Target, an ATP-binding cassette domain-containing protein from the Klebsiella/Raoultella group (possibly just one domain of it): MFVPQQPHLPHDLLTHVLTYPCLAKVSNERLESCLKRVGLEHLCPRLNKRQSWGHILSSGEQQRLSFSRILLNIPDLICLDESTSHLDDMTAIDLISTICSELPQSIIMVVTHQKAVIDSLDMKFSIEKHYLNKC

Starting minibinder: SPEEIEIYVYFRNRKIPAIIKATERDGQIFLEMESEDDSRDEELYERLAEAAREVAERIFRRR

Predicted complex (target, then binder):
């Protein structure tokens, strides 16, 4: 799954936006659970609202929505291309950490300029080990 | 987009701290992987290289 900086948010029901591009039926309970895990709990009452969500949601909320799609789809390979650039450093680290812990079999590739995110990824490996360097 | 990007690789259940450097030269993409651990699954590294090339192509060819 490739996750760009700006996700595609069609004019549709929020349920369809969360399950884009696949329209497979997902229970409201699972949709709400994924929204809560990414800090979008306030959107749970609006699951059946048809709106232009790209115009309603902040850029940070749109990036959080991309992470809810990851938790719903459970992809084997996740590519994050500046996917947290509109989020503060702690939120970015927490979201990436959530995917890592919830999807332990997934490979995560991260491209970011957020130094705190880069440093946190290195530190997670150092809990058990040595650093090799940076060029 | 820069001519060089760094791709940080994380795999929760395995210690695969790898940095993939992708550079573009004359419309071609070159990959270089730096890893601190060399007890590697060749199939995994082939998957990583394939995915990194796709990521690099999307980034260097933006739009």
């Amino acid at each position: 799954m490739f996750v760009p900086q700006q996700p595609h948010l069609p004019h549709d029901l929020l349920t369809h936006v969360l399950t884009y591009p696949c329209l497979a039926k997902v229970s409201n309970e699972r949709l709400e659970s994924c929204l809560k895990r990414v800090g979008l709990e306030h959107l749970c009452p609006r699951l059946n609202k048809r709106q232009s969500w790209g115009h309603i949601l902040s850029s940070g909320e749109q990036q959080r929505l991309s992470f809810s799609r990851i938790l719903l789809n459970i992809p084997d390979l996740i590519c994050l291309d500046e996917s947290t650039s509109h989020l503060d450093d702690m939120t970015a680290i927490d979201l990436i950490s959530t995917i890592c812990s919830e999807l332990p079999q997934s490979i995560i590739m991260v491209v970011t300029h957020q130094k705190a995110v880069i440093d946190s990824l290195d530190m997670k490996f150092s809990i058990e080990k040595h650093y090799l360097n940076k060029c | 987009s820069p001519e060089e990007i760094e791709i940080y690789v994380y795999f929760r259940n395995r210690k695969i701290p790898a940095i993939i450097k992708a550079t573009e030269r004359d419309g071609q993409i070159f990959l270089e992987m730096e890893s601190e651990d060399d007890s590697r699954d060749e199939e995994l590294y082939e998957r990583l290289a394939e995915a990194a090339r796709e990521v690099a192509e999307r980034i260097f060819r933006r739009r």

The site centers on a target strand running from I107 to V111. The binder's first strand lies alongside it, with Y8 and Y10 making backbone hydrogen bonds to target V110 and I108 while their side chains reach helix residues C100, I118 and L121. The binder's helix covers target L77, C79, I107 and M109, and near its end R62 forms a salt bridge with target D81.

All structures here are computed, and each change in binding is a model's judgment of the variant's interface, not a measurement. Each variant is compared with the parent, the best design up to that point.

Y10I makes predicted binding stronger. The isoleucine keeps the backbone hydrogen bond to target I108 and the tyrosine's contacts with C100 and L121, and it also nestles against I108, although binder F11 lets go of target S106. A compact, beta-branched side chain favors a strand and probably fits this nonpolar patch better than a long ring with a polar tip. This variant becomes the parent.

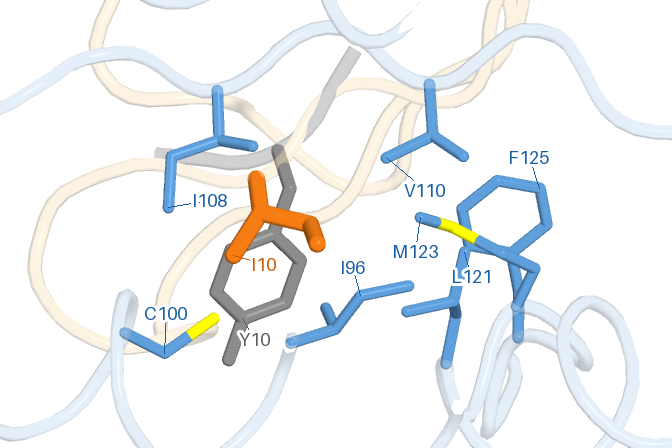
Y10I near target C100, I108 and L121, with the old side chain gray, the new one orange and target residues blue. Here and below, any dashes link polar atoms that lie close in one sampled model; a bond that most other predictions lack is treated as absent in the text.

With A18L+E36A+V55R, computed binding goes down sharply. In the helix, R55 trades valine's contact with target C79 for contacts with F2 and D81, including a salt bridge, and binder A51 loses target L77. In a loop, E36 had rested on target F125 and S126 and hydrogen-bonded to the S126 backbone; alanine only grazes F125, as does the new L18. The salt bridge apparently cannot offset these losses, though no single mutation can be blamed.

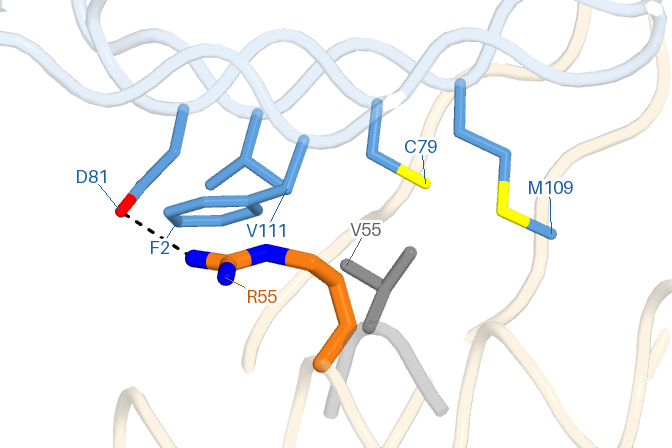
V55R with target F2, C79, D81 and M109.

Y8S gives a poorer predicted binder. Serine preserves the backbone hydrogen bond to target V110, but the tyrosine's side-chain contacts with V110, I118, L121 and M123 all disappear. Binder A52 settles closer to target M109, which does not make up the difference. Strand pairing alone seems insufficient here, since the side chain also has a hydrophobic surface to cover.

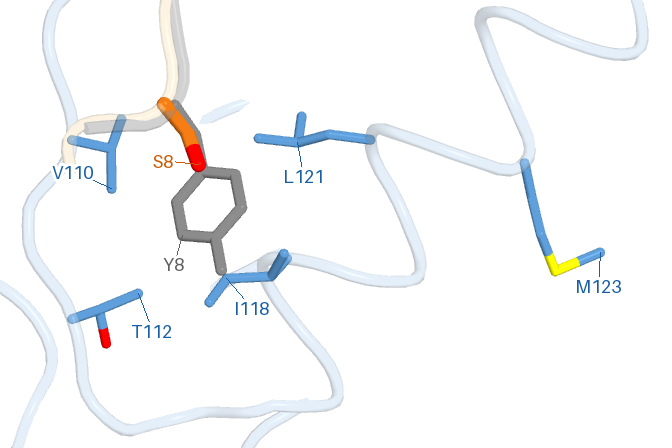
Y8S with target V110, I118, L121 and M123.

The modelled interaction gets weaker with E32P+R58I. E32, in the third strand, had no lasting contact, and proline merely brushes target I127 and K129. I58 meets target F2 as the arginine did. Binder F11 gains target Q105 and S106 and binder N13 reaches C100, but the R62 salt bridge to target D81 breaks. Proline lacks a backbone NH and may disturb its strand, although that mutation is not tested alone.

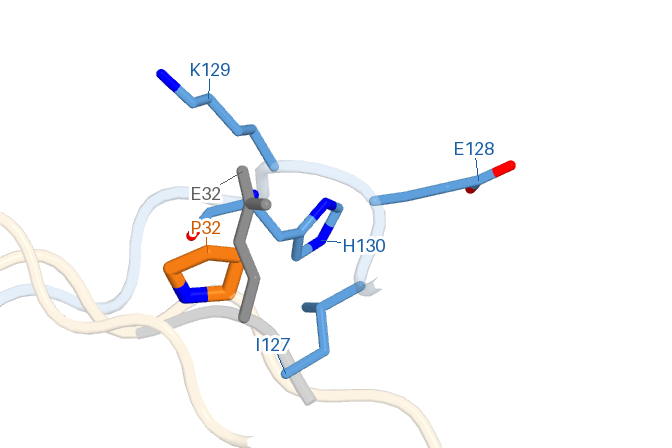
E32P near target I127 and K129, with the old binder laid onto the new pose.

A52Y causes a steep fall in predicted affinity. Like the alanine, the tyrosine only skims target M109, so its bulk buys nothing. Around it, binder L48, A51 and I59 lose their hold on target I107, M109 and V111, respectively. New contacts from binder I5 to target V111 and R47 to the D76 backbone do not compensate. The ring probably keeps the helix from seating properly.

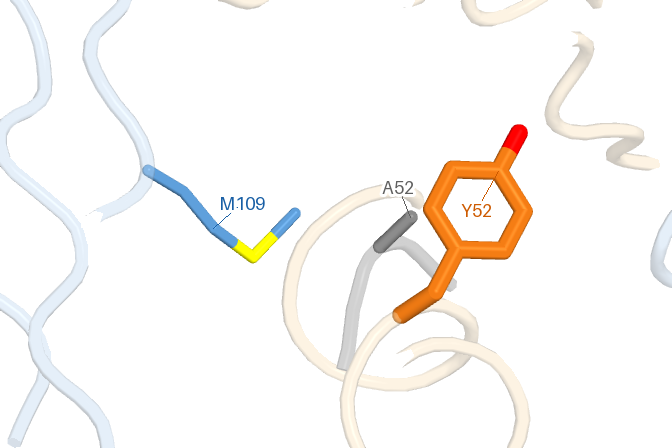
A52Y beside target M109.

F11H+A18I+I19M leaves computed binding about where it was, and the parent stays. Histidine lies against target I107 just as phenylalanine did, suggesting that a more polar ring can serve there. Position 18 stays clear of the target, and M19 loses isoleucine's faint touch on target M123. The binder sits somewhat differently, with R12 now against target P104.

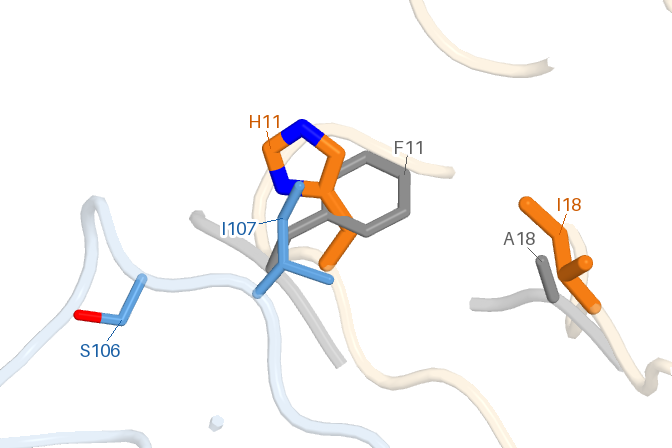
F11H and A18I, with target S106 and I107.

For I7H+I10L+A18S, predicted binding is far weaker. The model cannot place this variant reliably, so only the old contacts can be read. I7 had covered target M109 and V111, I10 had met C100, I108 and L121, and A18 was uninvolved. Replacing both beta-branched residues, one with a polar ring, could undermine the pairing strand, but their separate effects are unknown.

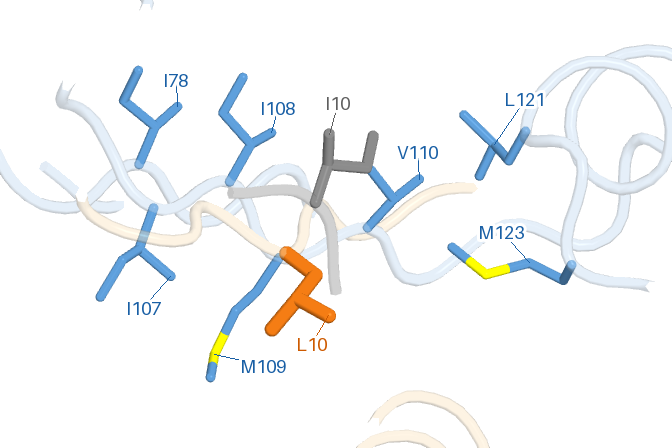
I10L near target I108, L121 and M123, with the variant laid onto the parent's pose.

I7A+R62Y is a much poorer predicted binder, again without a trustworthy placement on the target. Alanine has little with which to cover target M109 and V111 as I7 did, and tyrosine cannot reproduce the R62 salt bridge to target D81. Either loss could contribute.

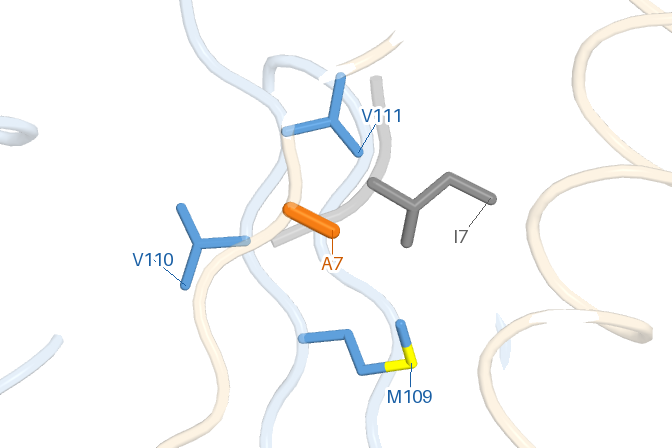
I7A with target M109, V110 and V111.

Predicted affinity holds about steady with Y8F+R12H+R47L, which is not carried forward. F8 retains the backbone bond to target V110 and the contacts with V110, I118, L121 and M123, so the ring appears to matter more than the hydroxyl. In the loop, H12 rests on target C100 and P104, where arginine only grazed P104 and S106. L47, like R47, stays at the fringe of target L77 and I107.

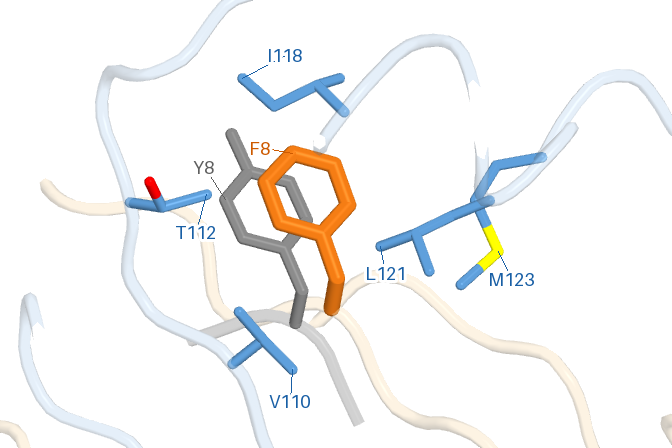
Y8F with target V110, I118, L121 and M123.

With E6N+I7V+P17E, the modelled interaction weakens. Valine is a carbon short of isoleucine, and the firm contact with target M109 and V111 dwindles to a light touch on V110 and V111. N6 loses a marginal contact with that same strand, and E17 gives up proline's contact with target F125. Binder Y8 and I10 also slip off target L121 and C100, which suggests that the first strand as a whole sits less snugly.

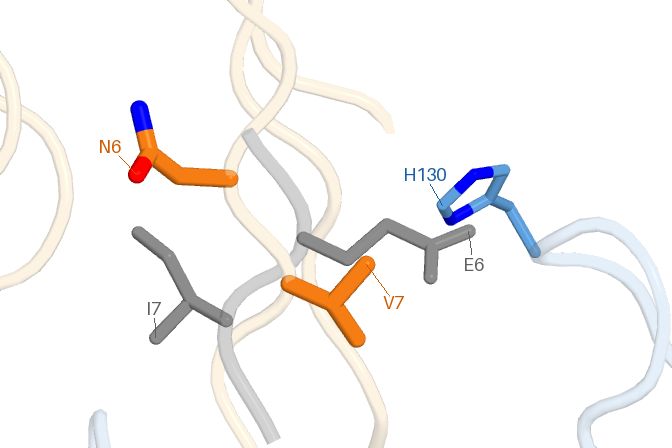
I7V and E6N, with target H130 drawn and the old binder laid onto the new pose.

R40F+R47A+E54N makes no real difference to predicted binding, so the parent is unchanged. R40 had only brushed target H130, R47 had skirted D76, L77 and I107, and E54 made no lasting contact. None of the replacements engages the target, though binder R12 gains target P104. These positions seem to contribute little in this parent.

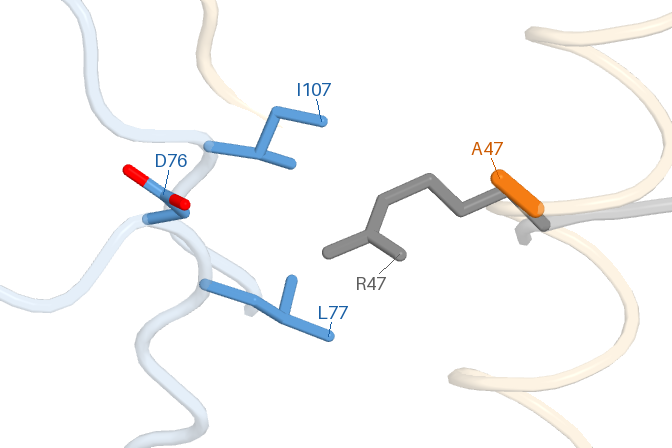
R47A with target D76, L77 and I107.

Computed binding drops a long way with I10P+S35T+E36F, and no dependable complex emerges. Proline cannot donate a backbone hydrogen bond, so it is a likely obstacle where I10 paired with target I108. However, phenylalanine also removes the E36 side chain that lay against target F125 and S126 and bonded to the S126 backbone. S35 had no regular contact to lose.

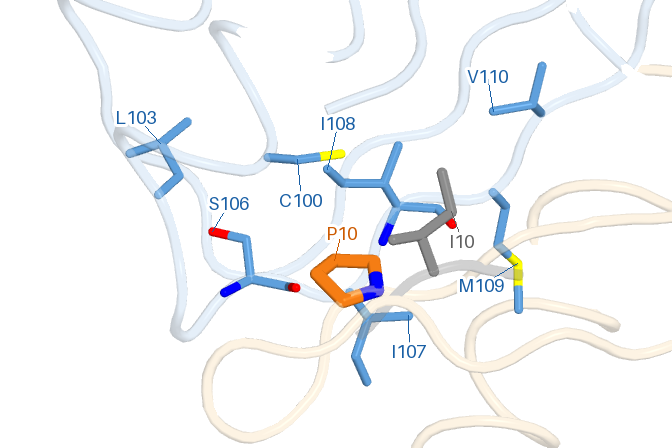
I10P near target C100 and I108, with the variant laid onto the parent's pose.

E34A+A51E+E54Y is neither a better nor a poorer predicted binder, and it is set aside. A34 lies against target F125 and I127, where glutamate hardly reached F125. E51 keeps alanine's contacts with target L77 and M109, perhaps through the nonpolar stem of its side chain, while position 54 remains out of contact. Position 51 thus seems to have room for a longer residue.

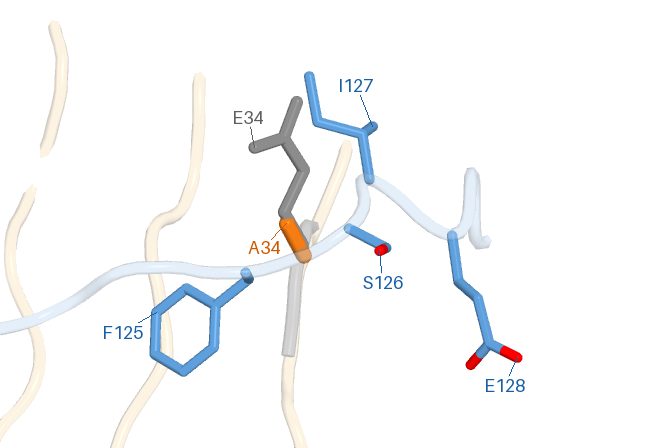
E34A near target F125 and I127, with the old binder laid onto the new pose.

Predicted affinity falls with I7F+Y8L. F7 keeps target M109 and V111 and extends to C79, and binder I5 picks up V111. L8 holds the backbone bond and still meets target I118 and L121, but its side chain no longer covers V110 or M123. That reduced coverage fits the serine and phenylalanine results at position 8, although the bulkier F7 may share responsibility.

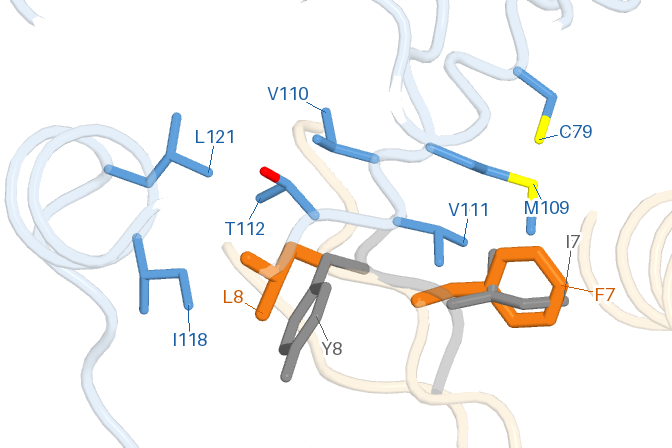
I7F and Y8L with target C79, M109, V111, I118 and L121.

R12F makes the modelled interaction weaker. This loop arginine had only glancing contacts with target P104 and S106, whereas phenylalanine settles against target C100. The contacts do not explain the decline, but they show that an added hydrophobic contact need not help.

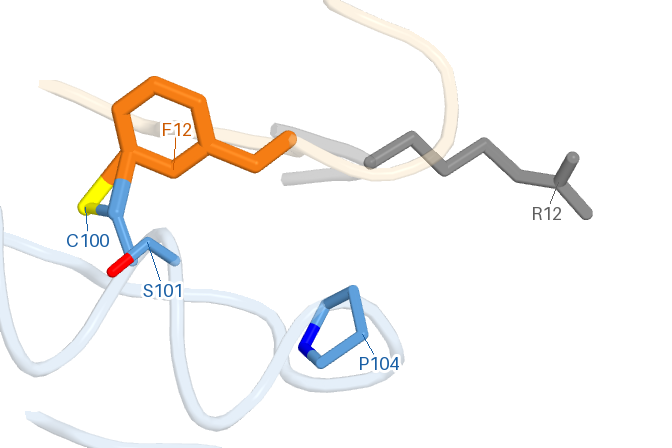
R12F with target C100, S101 and P104.

With E34T+R58I, computed binding goes up. T34 rests on target F125, which glutamate only brushed, and threonine is well suited to a strand. I58 keeps the contact with target F2. Binder F11 gains target Q105 and S106 and binder N13 meets S101, while the R62 salt bridge to target D81 is lost. R58I has the opposite outcome when paired with E32P, so its partner seems to matter, but neither mutation here is isolated. Both pass into the new parent.

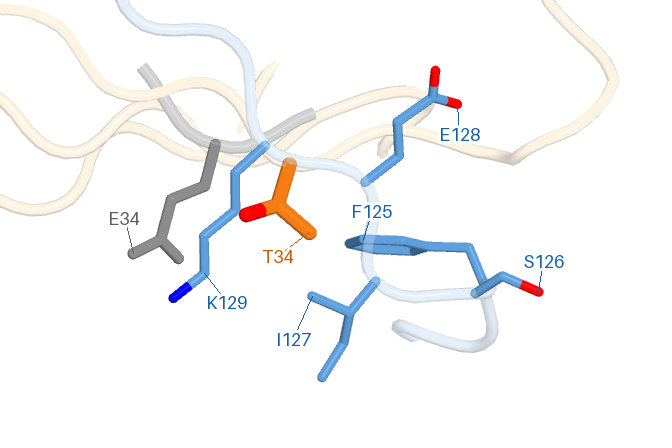
E34T near target F125 and I127.

N13A+I16L+P17T raises predicted affinity. In the loop, A13 leaves target S101, meets Q105 and takes over from binder R12 a backbone hydrogen bond to target P104. R12 now lies against target C100 and P104. In the second strand, T17 reaches target M123 where proline had no lasting contact in this parent, while L16 drifts away from it. Binder I10 also gains M123, though V55 loses target M109. The benefit may come from a reseated loop and closer cover of M123. All three mutations are carried forward.

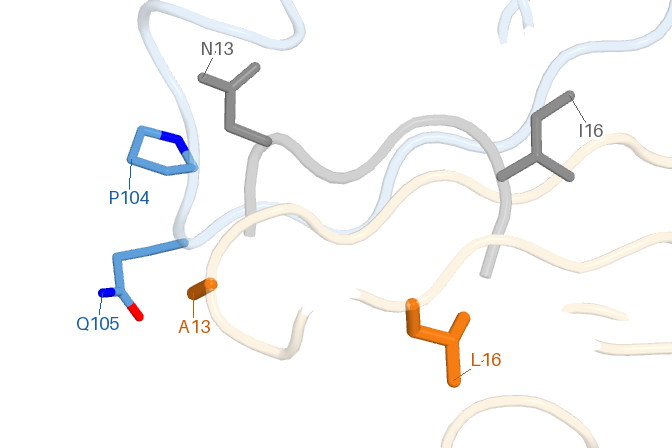
N13A and I16L, with target P104 and Q105 and the old binder laid onto the new pose.

Predicted binding is essentially unchanged by E36I+R40K, so the parent stands. E36 by now only grazes target F125, and isoleucine lies against target K124 instead. K40 preserves the salt bridge that R40 makes with target E128 in this parent, as expected when one long, positive side chain replaces another.

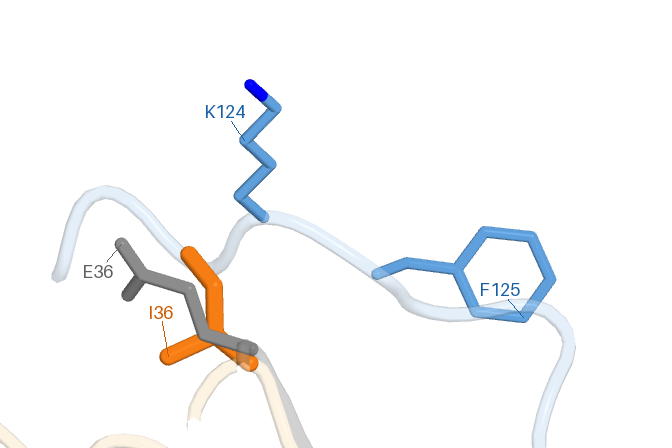
E36I with target K124 and F125.

R12P+E36Y+E50S lowers computed binding. P12 keeps target C100 and P104, Y36 moves onto target S126, and position 50 stays uninvolved. Elsewhere, binder Y8 loses side-chain contact with target V110, and I10 exchanges C100 and M123 for I108. Binder R47 gains a salt bridge to target D76 and L48 meets M109, yet these do not compensate. A stiffer loop may pull the first strand out of place, though proline's part cannot be separated from the others.

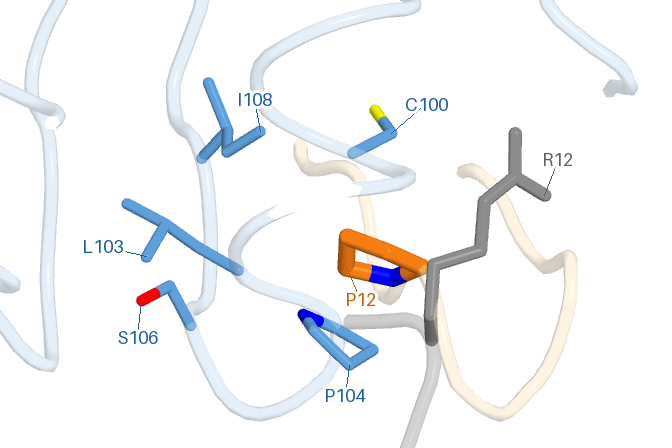
R12P with target C100, P104 and S106.

The best design overall carries Y10I+N13A+I16L+P17T+E34T+R58I. It is a far better predicted binder than the start, and its interface is modelled with confidence.

Its sequence is: SPEEIEIYVIFRARKLTAIIKATERDGQIFLEMTSEDDSRDEELYERLAEAAREVAEIIFRRR

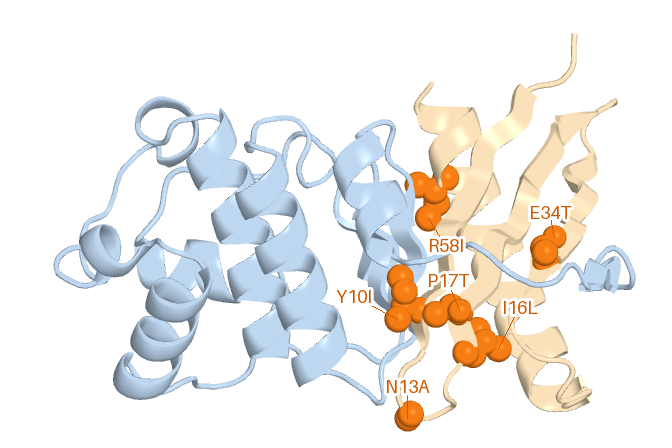
The final complex, with the target pale blue, the binder pale orange and side chains that differ from the start as orange spheres.

The predictions favor, above all, a binder strand that pairs with target I108 and V110 and covers the hydrophobic surface on both sides. Position 8 does best with an aromatic ring, tyrosine or phenylalanine, spanning target V110, I118, L121 and M123. Position 10 favors isoleucine against target C100, L121 and M123. Isoleucine also appears to suit position 7, over target M109 and V111: every variant replacing it fares worse, although each carries other mutations.

Around this core, the favored design has A13 bonded to the target P104 backbone, and threonines at 17 and 34 against target M123 and F125, all introduced in combinations. Its helix lays nonpolar L48, A51, V55, I58 and I59 across target I107, L77, M109, C79, F2 and V111. Binder L31 and M33 pair with the backbone of target L132 and H130, a contact that no mutation tests directly. Binder R40 and R63 make salt bridges to target E128 and D81, with lysine tolerated at 40.

The predictions argue against a small residue at 8, a bulky ring at 52 and phenylalanine at 12. Less directly, they disfavor new prolines at 10, 12 and 32, and giving up hydrophobic contact to gain a salt bridge.